Client: How does a nanobody hold a site that mixes aromatic and aliphatic side chains, exposed backbone and charges of both signs? The target is a thioesterase domain-containing protein from Nitrobacteraceae.

Target sequence: MTGLSEARADVPPGAQLLGREWLGFDGEVTSIRFEAKPSFTNRHGTIQGGFLAAMLDSATGLGALAALPATQTVITKTLATRFLKPARTGPITAKAKVLSQTGRDMIVEADLIDAENVTVATATAELRILDKR

Starting nanobody: EVQLVESGGGLVQPGRSLTLSCAASGFDVEFYIMGWYRQAPGKQRELVAAIRVQNTYYADSVKGRFTISRDNAKNSIYLQMNSLRPEDTALYYCAAAPIDSIGEYRYWGQGTQVTVSS

Folding the sequences together gives this model.
Amino acid sequence: MTGLSEARADVPPGAQLLGREWLGFDGEVTSIRFEAKPSFTNRHGTIQGGFLAAMLDSATGLGALAALPATQTVITKTLATRFLKPARTGPITAKAKVLSQTGRDMIVEADLIDAENVTVATATAELRILDKR
Amino acid sequence: EVQLVESGGGLVQPGRSLTLSCAASGFDVEFYIMGWYRQAPGKQRELVAAIRVQNTYYADSVKGRFTISRDNAKNSIYLQMNSLRPEDTALYYCAAAPIDSIGEYRYWGQGTQVTVSS
């Protein structure tokens, strides 16, 4: 048996690429680990923002799912990102929190934190709630 | 290898309580939608209760009497069944779906029988 958060057959290709691992939920904040791989770096050895945005998109989505009934899912309408500091290869921890829910719309915020405990990027996502069909 | 193993079924009198357990391996129960289904003879399988992270669902027929819970350290879920009635008699299954699934449970246990009779 492995210590992985998901069965291998269930890991989507994007989550596999990002090395996504569930860390838990404390009643308010969803925590996820990602792996910033060498293949994500630009010419200067820092992580290209698009990969950080992909991590933030995944984290805000999971943060939304943590707050919703098991019969609902979400799709992302917008993802507004800010890149605060250079990110390097290694583990990245995402922390996601639901800011509001109005009708079928949610606002979820997430931060990316590097191995040195520096916040390197943030995002605010607007998501649409969908019912299971 | 994914495995779901139910236990705790049995014969009980109406009005009594029973706790079902489901031990999971191969994934973290916190990162999946976990559900209890039941199937009585001659009836379709029905969702009784489900949990995703901290949010629960209950079928109307059991609301207020049954409680689903999760223990992440033991990688297990439970169904506390109170005020049992003869119509609760069924084979109870533990089931799991990925957290972002929209309703297709991929893994199922073998079931544990609950019989409520005088």

Consultant: It has to match each patch's chemistry while paying for the water it displaces. Every structure and outcome here is a computed view of the interface, with no laboratory measurement behind it. Numbering is sequential along each chain rather than by an antibody scheme.

Client: Binder Asn55, in CDR2, hydrogen-bonds to the backbone of target Ala66 and Leu68. Is N55D predicted to weaken or strengthen the grip?

Consultant: To weaken it greatly, leaving no reliable pose. A negative charge probably sits badly beside backbone carbonyls.

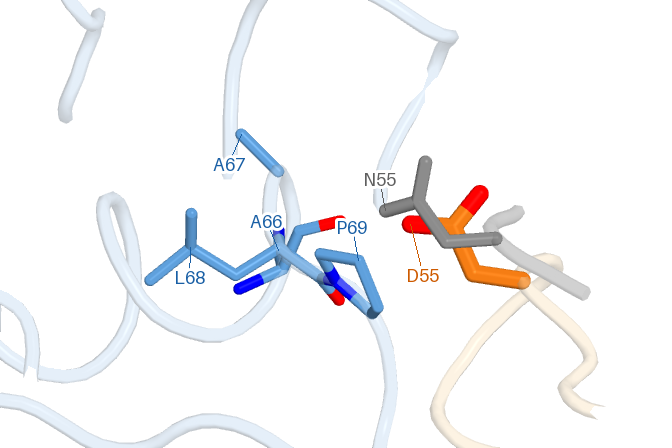
N55D is shown with the old side chain gray, the new one orange, and target Ala66, Ala67, Leu68 and Pro69 blue. The close-ups each come from a single predicted structure, whose polar contacts are dashed; the text goes by what most predictions agree on, which may be fewer bonds.

Client: Binder Arg52 hydrogen-bonds to the backbone of target Leu65, Pro69 and Gln72, while binder Asp100 grazes Leu65 and Thr73. Would R52L+D100I bind any differently?

Consultant: Yes, far more weakly in the prediction, with no dependable pose. Leucine cannot supply arginine's hydrogen bonds, though either mutation could be responsible.

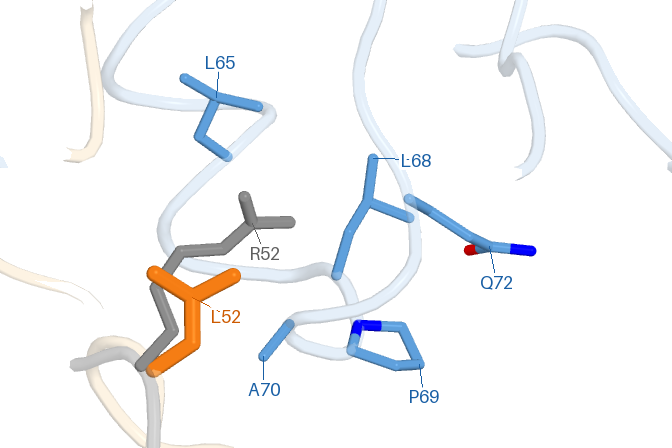
R52L is overlaid on the earlier pose, near target Leu65, Pro69 and Gln72.

Client: Binder Tyr32, in CDR1, rests against target Glu6 and Asp10, hydrogen-bonding to Asp10 and the Ala7 backbone. What is expected of Y32N?

Consultant: Probably diminished binding. Asparagine bonds to the target's Ser5 backbone instead, and seems too short to replace the ring's contacts.

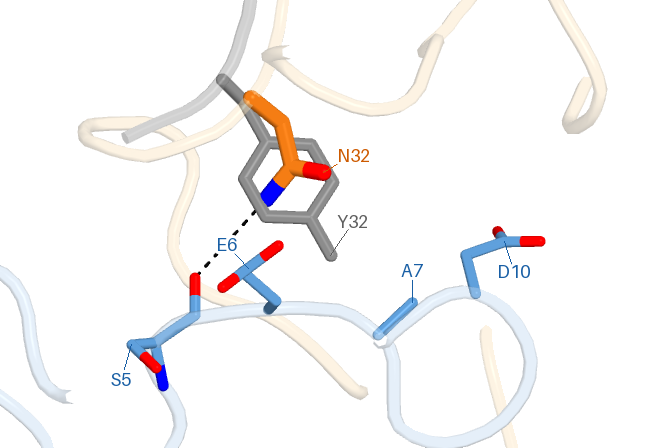
Y32N appears with target Ser5, Glu6, Ala7 and Asp10.

Client: Target Asp10 also forms a salt bridge with binder Arg106, in CDR3. Up, down or flat: predicted binding after Y32R+R106E?

Consultant: Far down. Binder Arg32 pairs with Asp10, but Glu106 finds no steady partner, and the pose shifts, shedding CDR1 contacts with target Ser5 and Glu6. Relocating the salt bridge apparently cannot compensate.

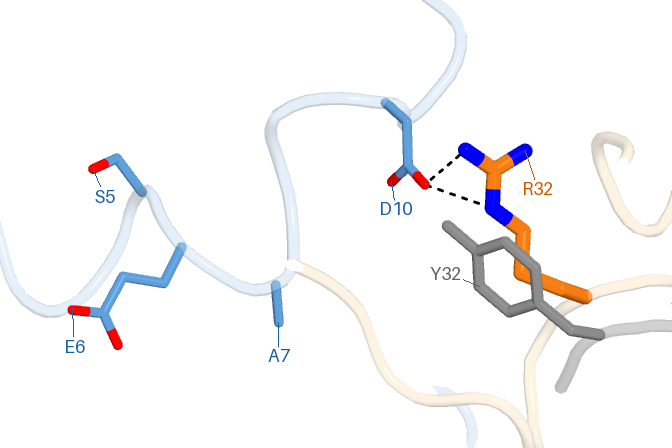
Y32R is drawn beside target Ser5, Glu6, Ala7 and Asp10.

Client: Binder Ile33 only brushes target Ala70, and binder Asp100 has its light contacts with Leu65 and Thr73. Does I33L+D100L retain less predicted affinity?

Consultant: Yes, much less. Leu33 meets target Ala70 and Lys132, and Leu100 meets target Leu62 and Leu65, while binder Glu30 stops packing against target Trp22. These contacts don't explain so large a drop.

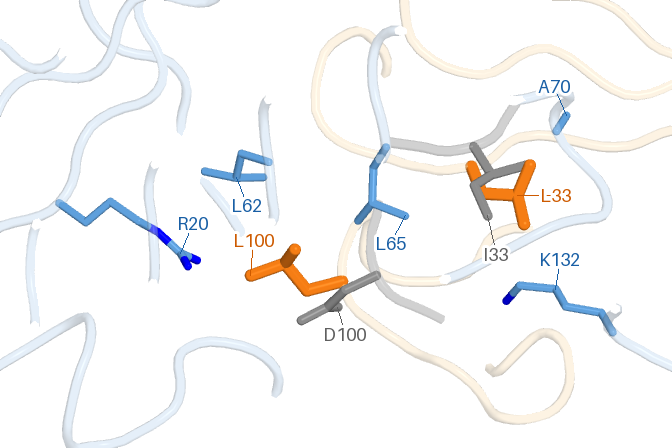
I33L+D100L is shown among target Arg20, Leu62, Leu65, Ala70 and Lys132.

Client: Does R106E alone, replacing that salt-bridge partner of target Asp10, weaken or strengthen the modelled grip?

Consultant: It weakens it severely, and no credible pose emerges. Repulsion from Asp10 is the likely cause, and this mutation could account for the earlier Y32R+R106E result.

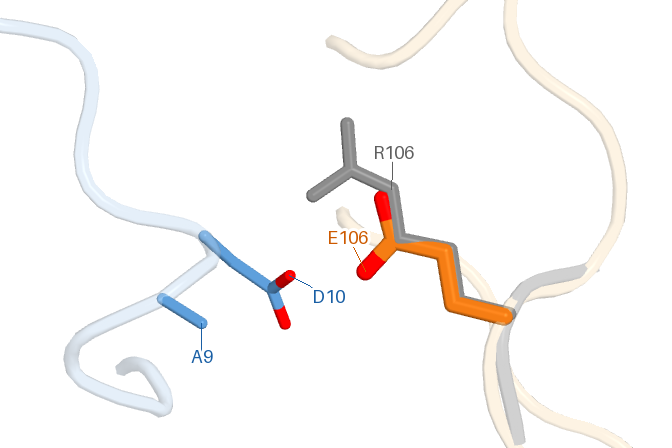
R106E is superimposed on the earlier pose, beside target Ala9 and Asp10.

Client: Binder Arg52 holds the target backbone, and binder Gly103 skims target Lys132. Would R52K+G103V bind any differently?

Consultant: Yes, predicted binding is much weaker, with no trustworthy pose. Lysine keeps the charge but perhaps cannot bridge several carbonyls as arginine does. Valine might also strain CDR3, so the cause stays open.

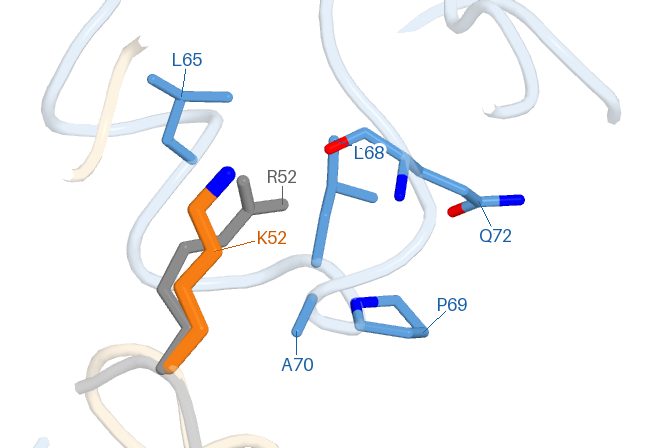
R52K is placed on the earlier pose, near target Leu65, Pro69 and Gln72.

Client: What is the expected outcome of N55V, which removes the asparagine's hydrogen bonds to target Ala66 and Leu68?

Consultant: Probably improved binding, making this the best design so far. Valine lies against target Ala67, Leu68 and Pro69. Taken with N55D, this suggests that the hydrogen bonds are dispensable and the patch prefers a nonpolar group to a charged one.

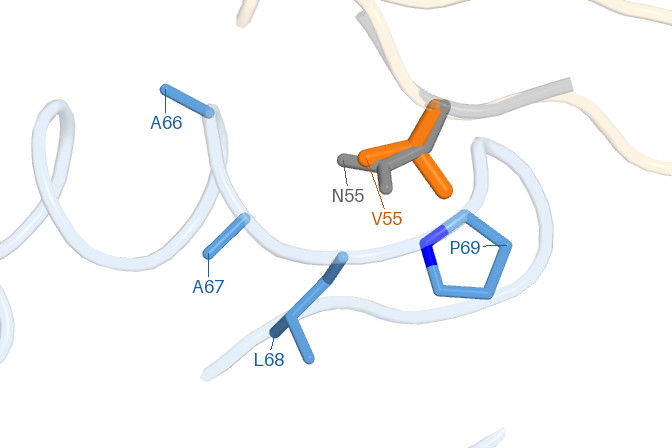
N55V appears beside target Ala66, Ala67, Leu68 and Pro69.

Client: With Val55 carried forward, binder Phe31 touches target Ser5 and Trp22. Up, down or flat after F31E?

Consultant: Sharply down in predicted binding, without a reliable pose. A carboxylate is presumably a poor substitute for a ring against tryptophan.

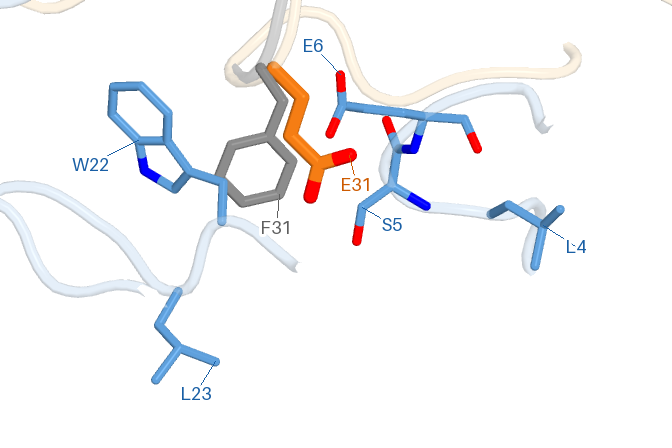
F31E is overlaid on the earlier pose, near target Ser5, Trp22 and Leu23.

Client: Binder Tyr107 leans on target Asp10 and hydrogen-bonds to it. Does Y107K retain less predicted affinity than the best design so far?

Consultant: No, about the same, so tyrosine stays. Lysine forms a salt bridge with Asp10, apparently an even trade.

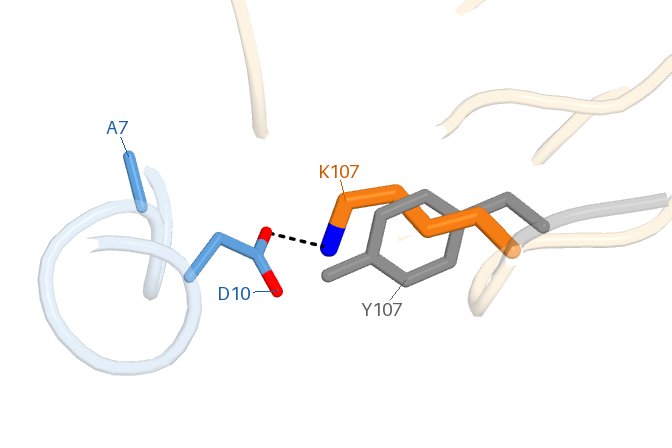
Y107K is drawn with target Ala7 and Asp10.

Client: Binder Val53 contacts target Trp22, Phe25 and Ala66, while binder Ala97 has no steady partner. Does V53A+A97E weaken or strengthen the computed grip?

Consultant: It strengthens it, and both mutations are kept. Ala53 touches the same residues, and Glu97 forms a salt bridge with target Lys132. Binder Ser101 gains a backbone hydrogen bond to Lys132, and binder Tyr105 settles against target Ala9 and Asp10, although Arg106 loses its bridge. The new charge pair plausibly helps, but this step doesn't separate the mutations.

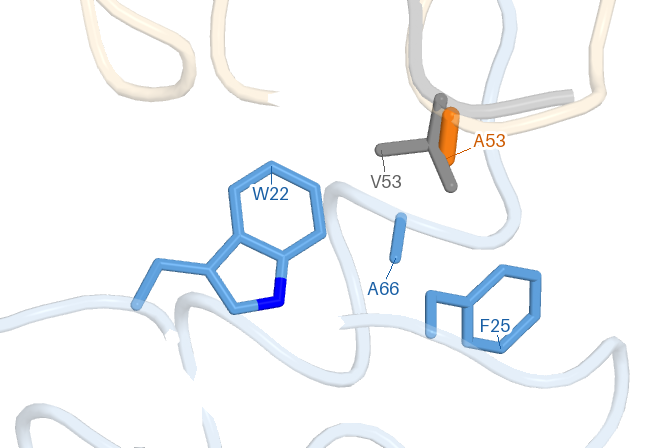
V53A is shown against target Trp22, Phe25 and Ala66.

Client: Binder Ile99 sits against target Trp22. Would I99L bind any differently from that new design?

Consultant: No, predicted binding is essentially unchanged, and isoleucine stays. Leucine also reaches target Phe25, while binder Tyr105 leaves target Ala9. Either aliphatic shape seems adequate.

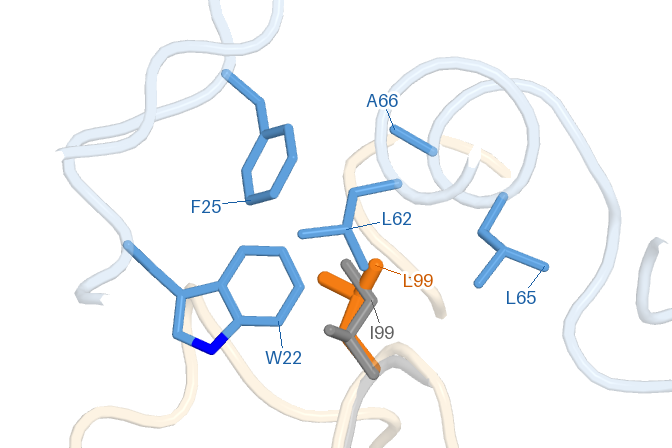
I99L appears among target Trp22, Phe25, Leu62, Leu65 and Ala66.

Client: Binder Tyr57 touches target Thr71, and binder Tyr107 hydrogen-bonds to Asp10. What is expected of Y57D+Y107F?

Consultant: Probably much diminished binding. Asp57 contacts target Pro69 and hydrogen-bonds to Thr71, Phe107 touches Asp10 without a hydrogen bond, and binder Ala53 loses target Phe25. The missing hydroxyl, the exchange of a ring for a charge, or both may be responsible.

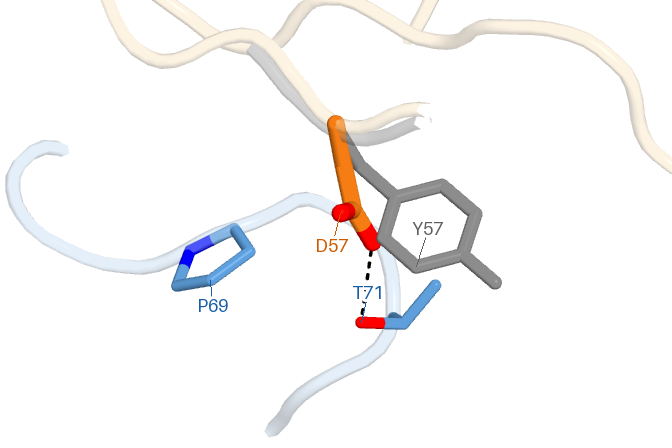
Y57D is drawn beside target Pro69 and Thr71.

Client: Binder Phe27 and Asp28 now make no steady target contacts. Up, down or flat: predicted binding after F27I+D28T?

Consultant: Up, and both are carried forward. Ile27 merely grazes target Asp10, and Thr28 target Leu4 and Ser5. However, binder Phe31 regains target Ser5, and binder Tyr32 regains Glu6 and the Ala7 backbone. The pair may act indirectly, by seating CDR1 better.

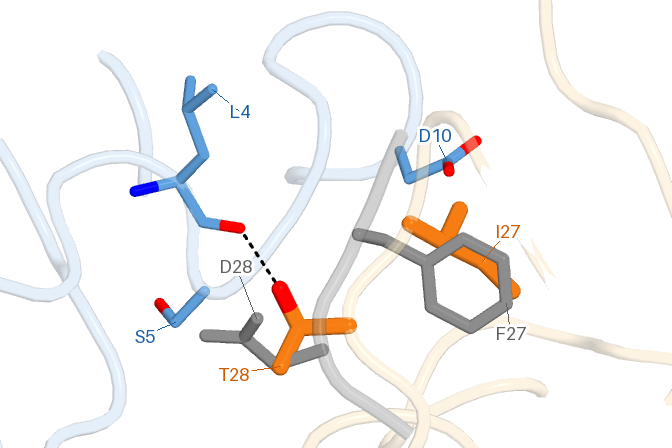
F27I+D28T is shown near target Leu4, Ser5 and Asp10.

Client: Does Y57H, changing the ring against target Thr71, retain less predicted affinity than the best design so far?

Consultant: No, roughly the same, and tyrosine stays. Histidine also rests on Thr71, suggesting that either ring serves.

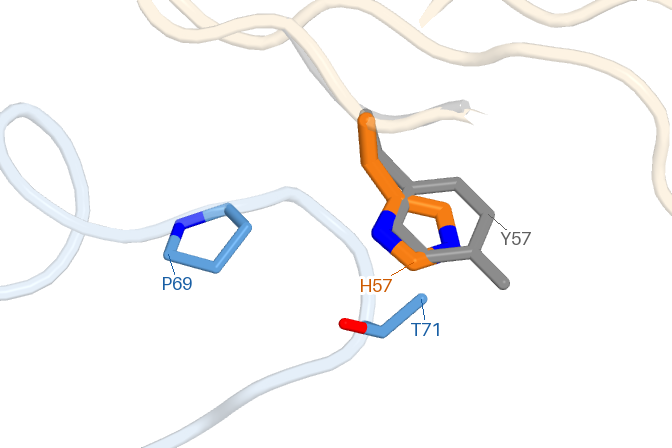
Y57H appears with target Pro69 and Thr71.

Client: Binder Pro98 lies against target Asp10. Does P98E weaken or strengthen the modelled grip?

Consultant: It weakens it. Glutamate still touches Asp10 and adds a salt bridge to target Arg20. Other contacts appear too, including with target Leu62, but the recovered CDR1 contacts with Ser5, Glu6 and Ala7 vanish. Losing proline's rigidity, or placing an acid beside Asp10, may outweigh the gains.

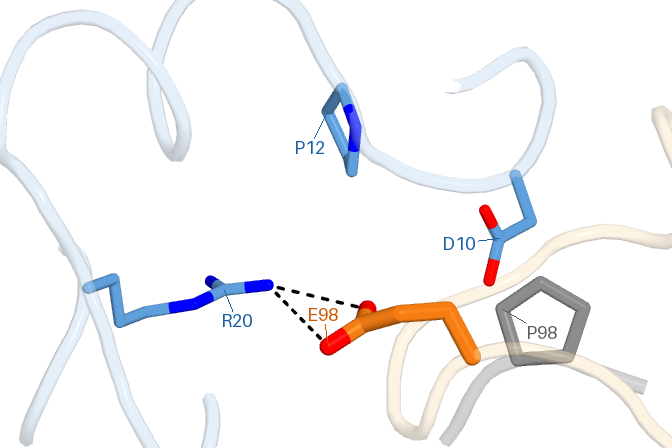
P98E is drawn among target Asp10, Pro12 and Arg20.

Client: Which design is best overall?

Consultant: The one carrying F27I+D28T+V53A+N55V+A97E. It is predicted to bind far better than the start, with a confidently modelled interface.

Final sequence: EVQLVESGGGLVQPGRSLTLSCAASGITVEFYIMGWYRQAPGKQRELVAAIRAQVTYYADSVKGRFTISRDNAKNSIYLQMNSLRPEDTALYYCAAEPIDSIGEYRYWGQGTQVTVSS

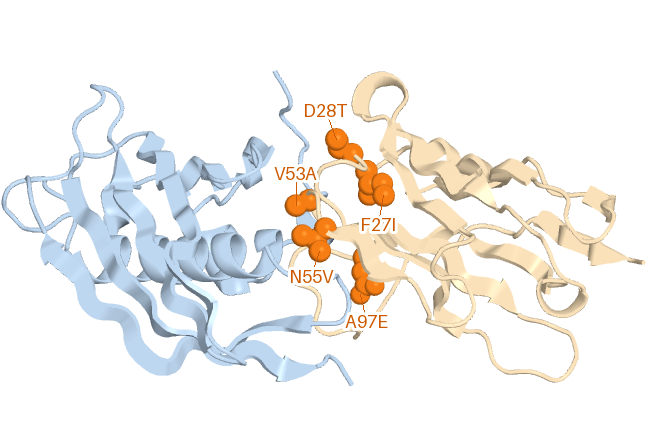
The final complex shows the target pale blue and the binder pale orange, with side chains that differ from the start as orange spheres.

Client: What does this target want from a binder?

Consultant: The predictions favor hydrogen-bond donors around target Asp10: binder Tyr32, Tyr105, and tyrosine or lysine at 107, with Pro98 alongside. They favor nonpolar cover for target Trp22 and Phe25, from binder Phe31, Ala53 and isoleucine or leucine at 99. Along the target's Leu65 to Gln72 stretch, they favor binder Arg52 for backbone bonds, Val55 for packing and probably a ring at 57. Binder Glu97 opposite target Lys132 also looks useful, as do Ile27 and Thr28, though these, like Arg52 and Ala53, are judged only from paired mutations.

The predictions disfavor acids at binder positions 31, 55, 98 and 106, and shortening Tyr32 to asparagine. They also suggest weighing any new contact against those lost elsewhere.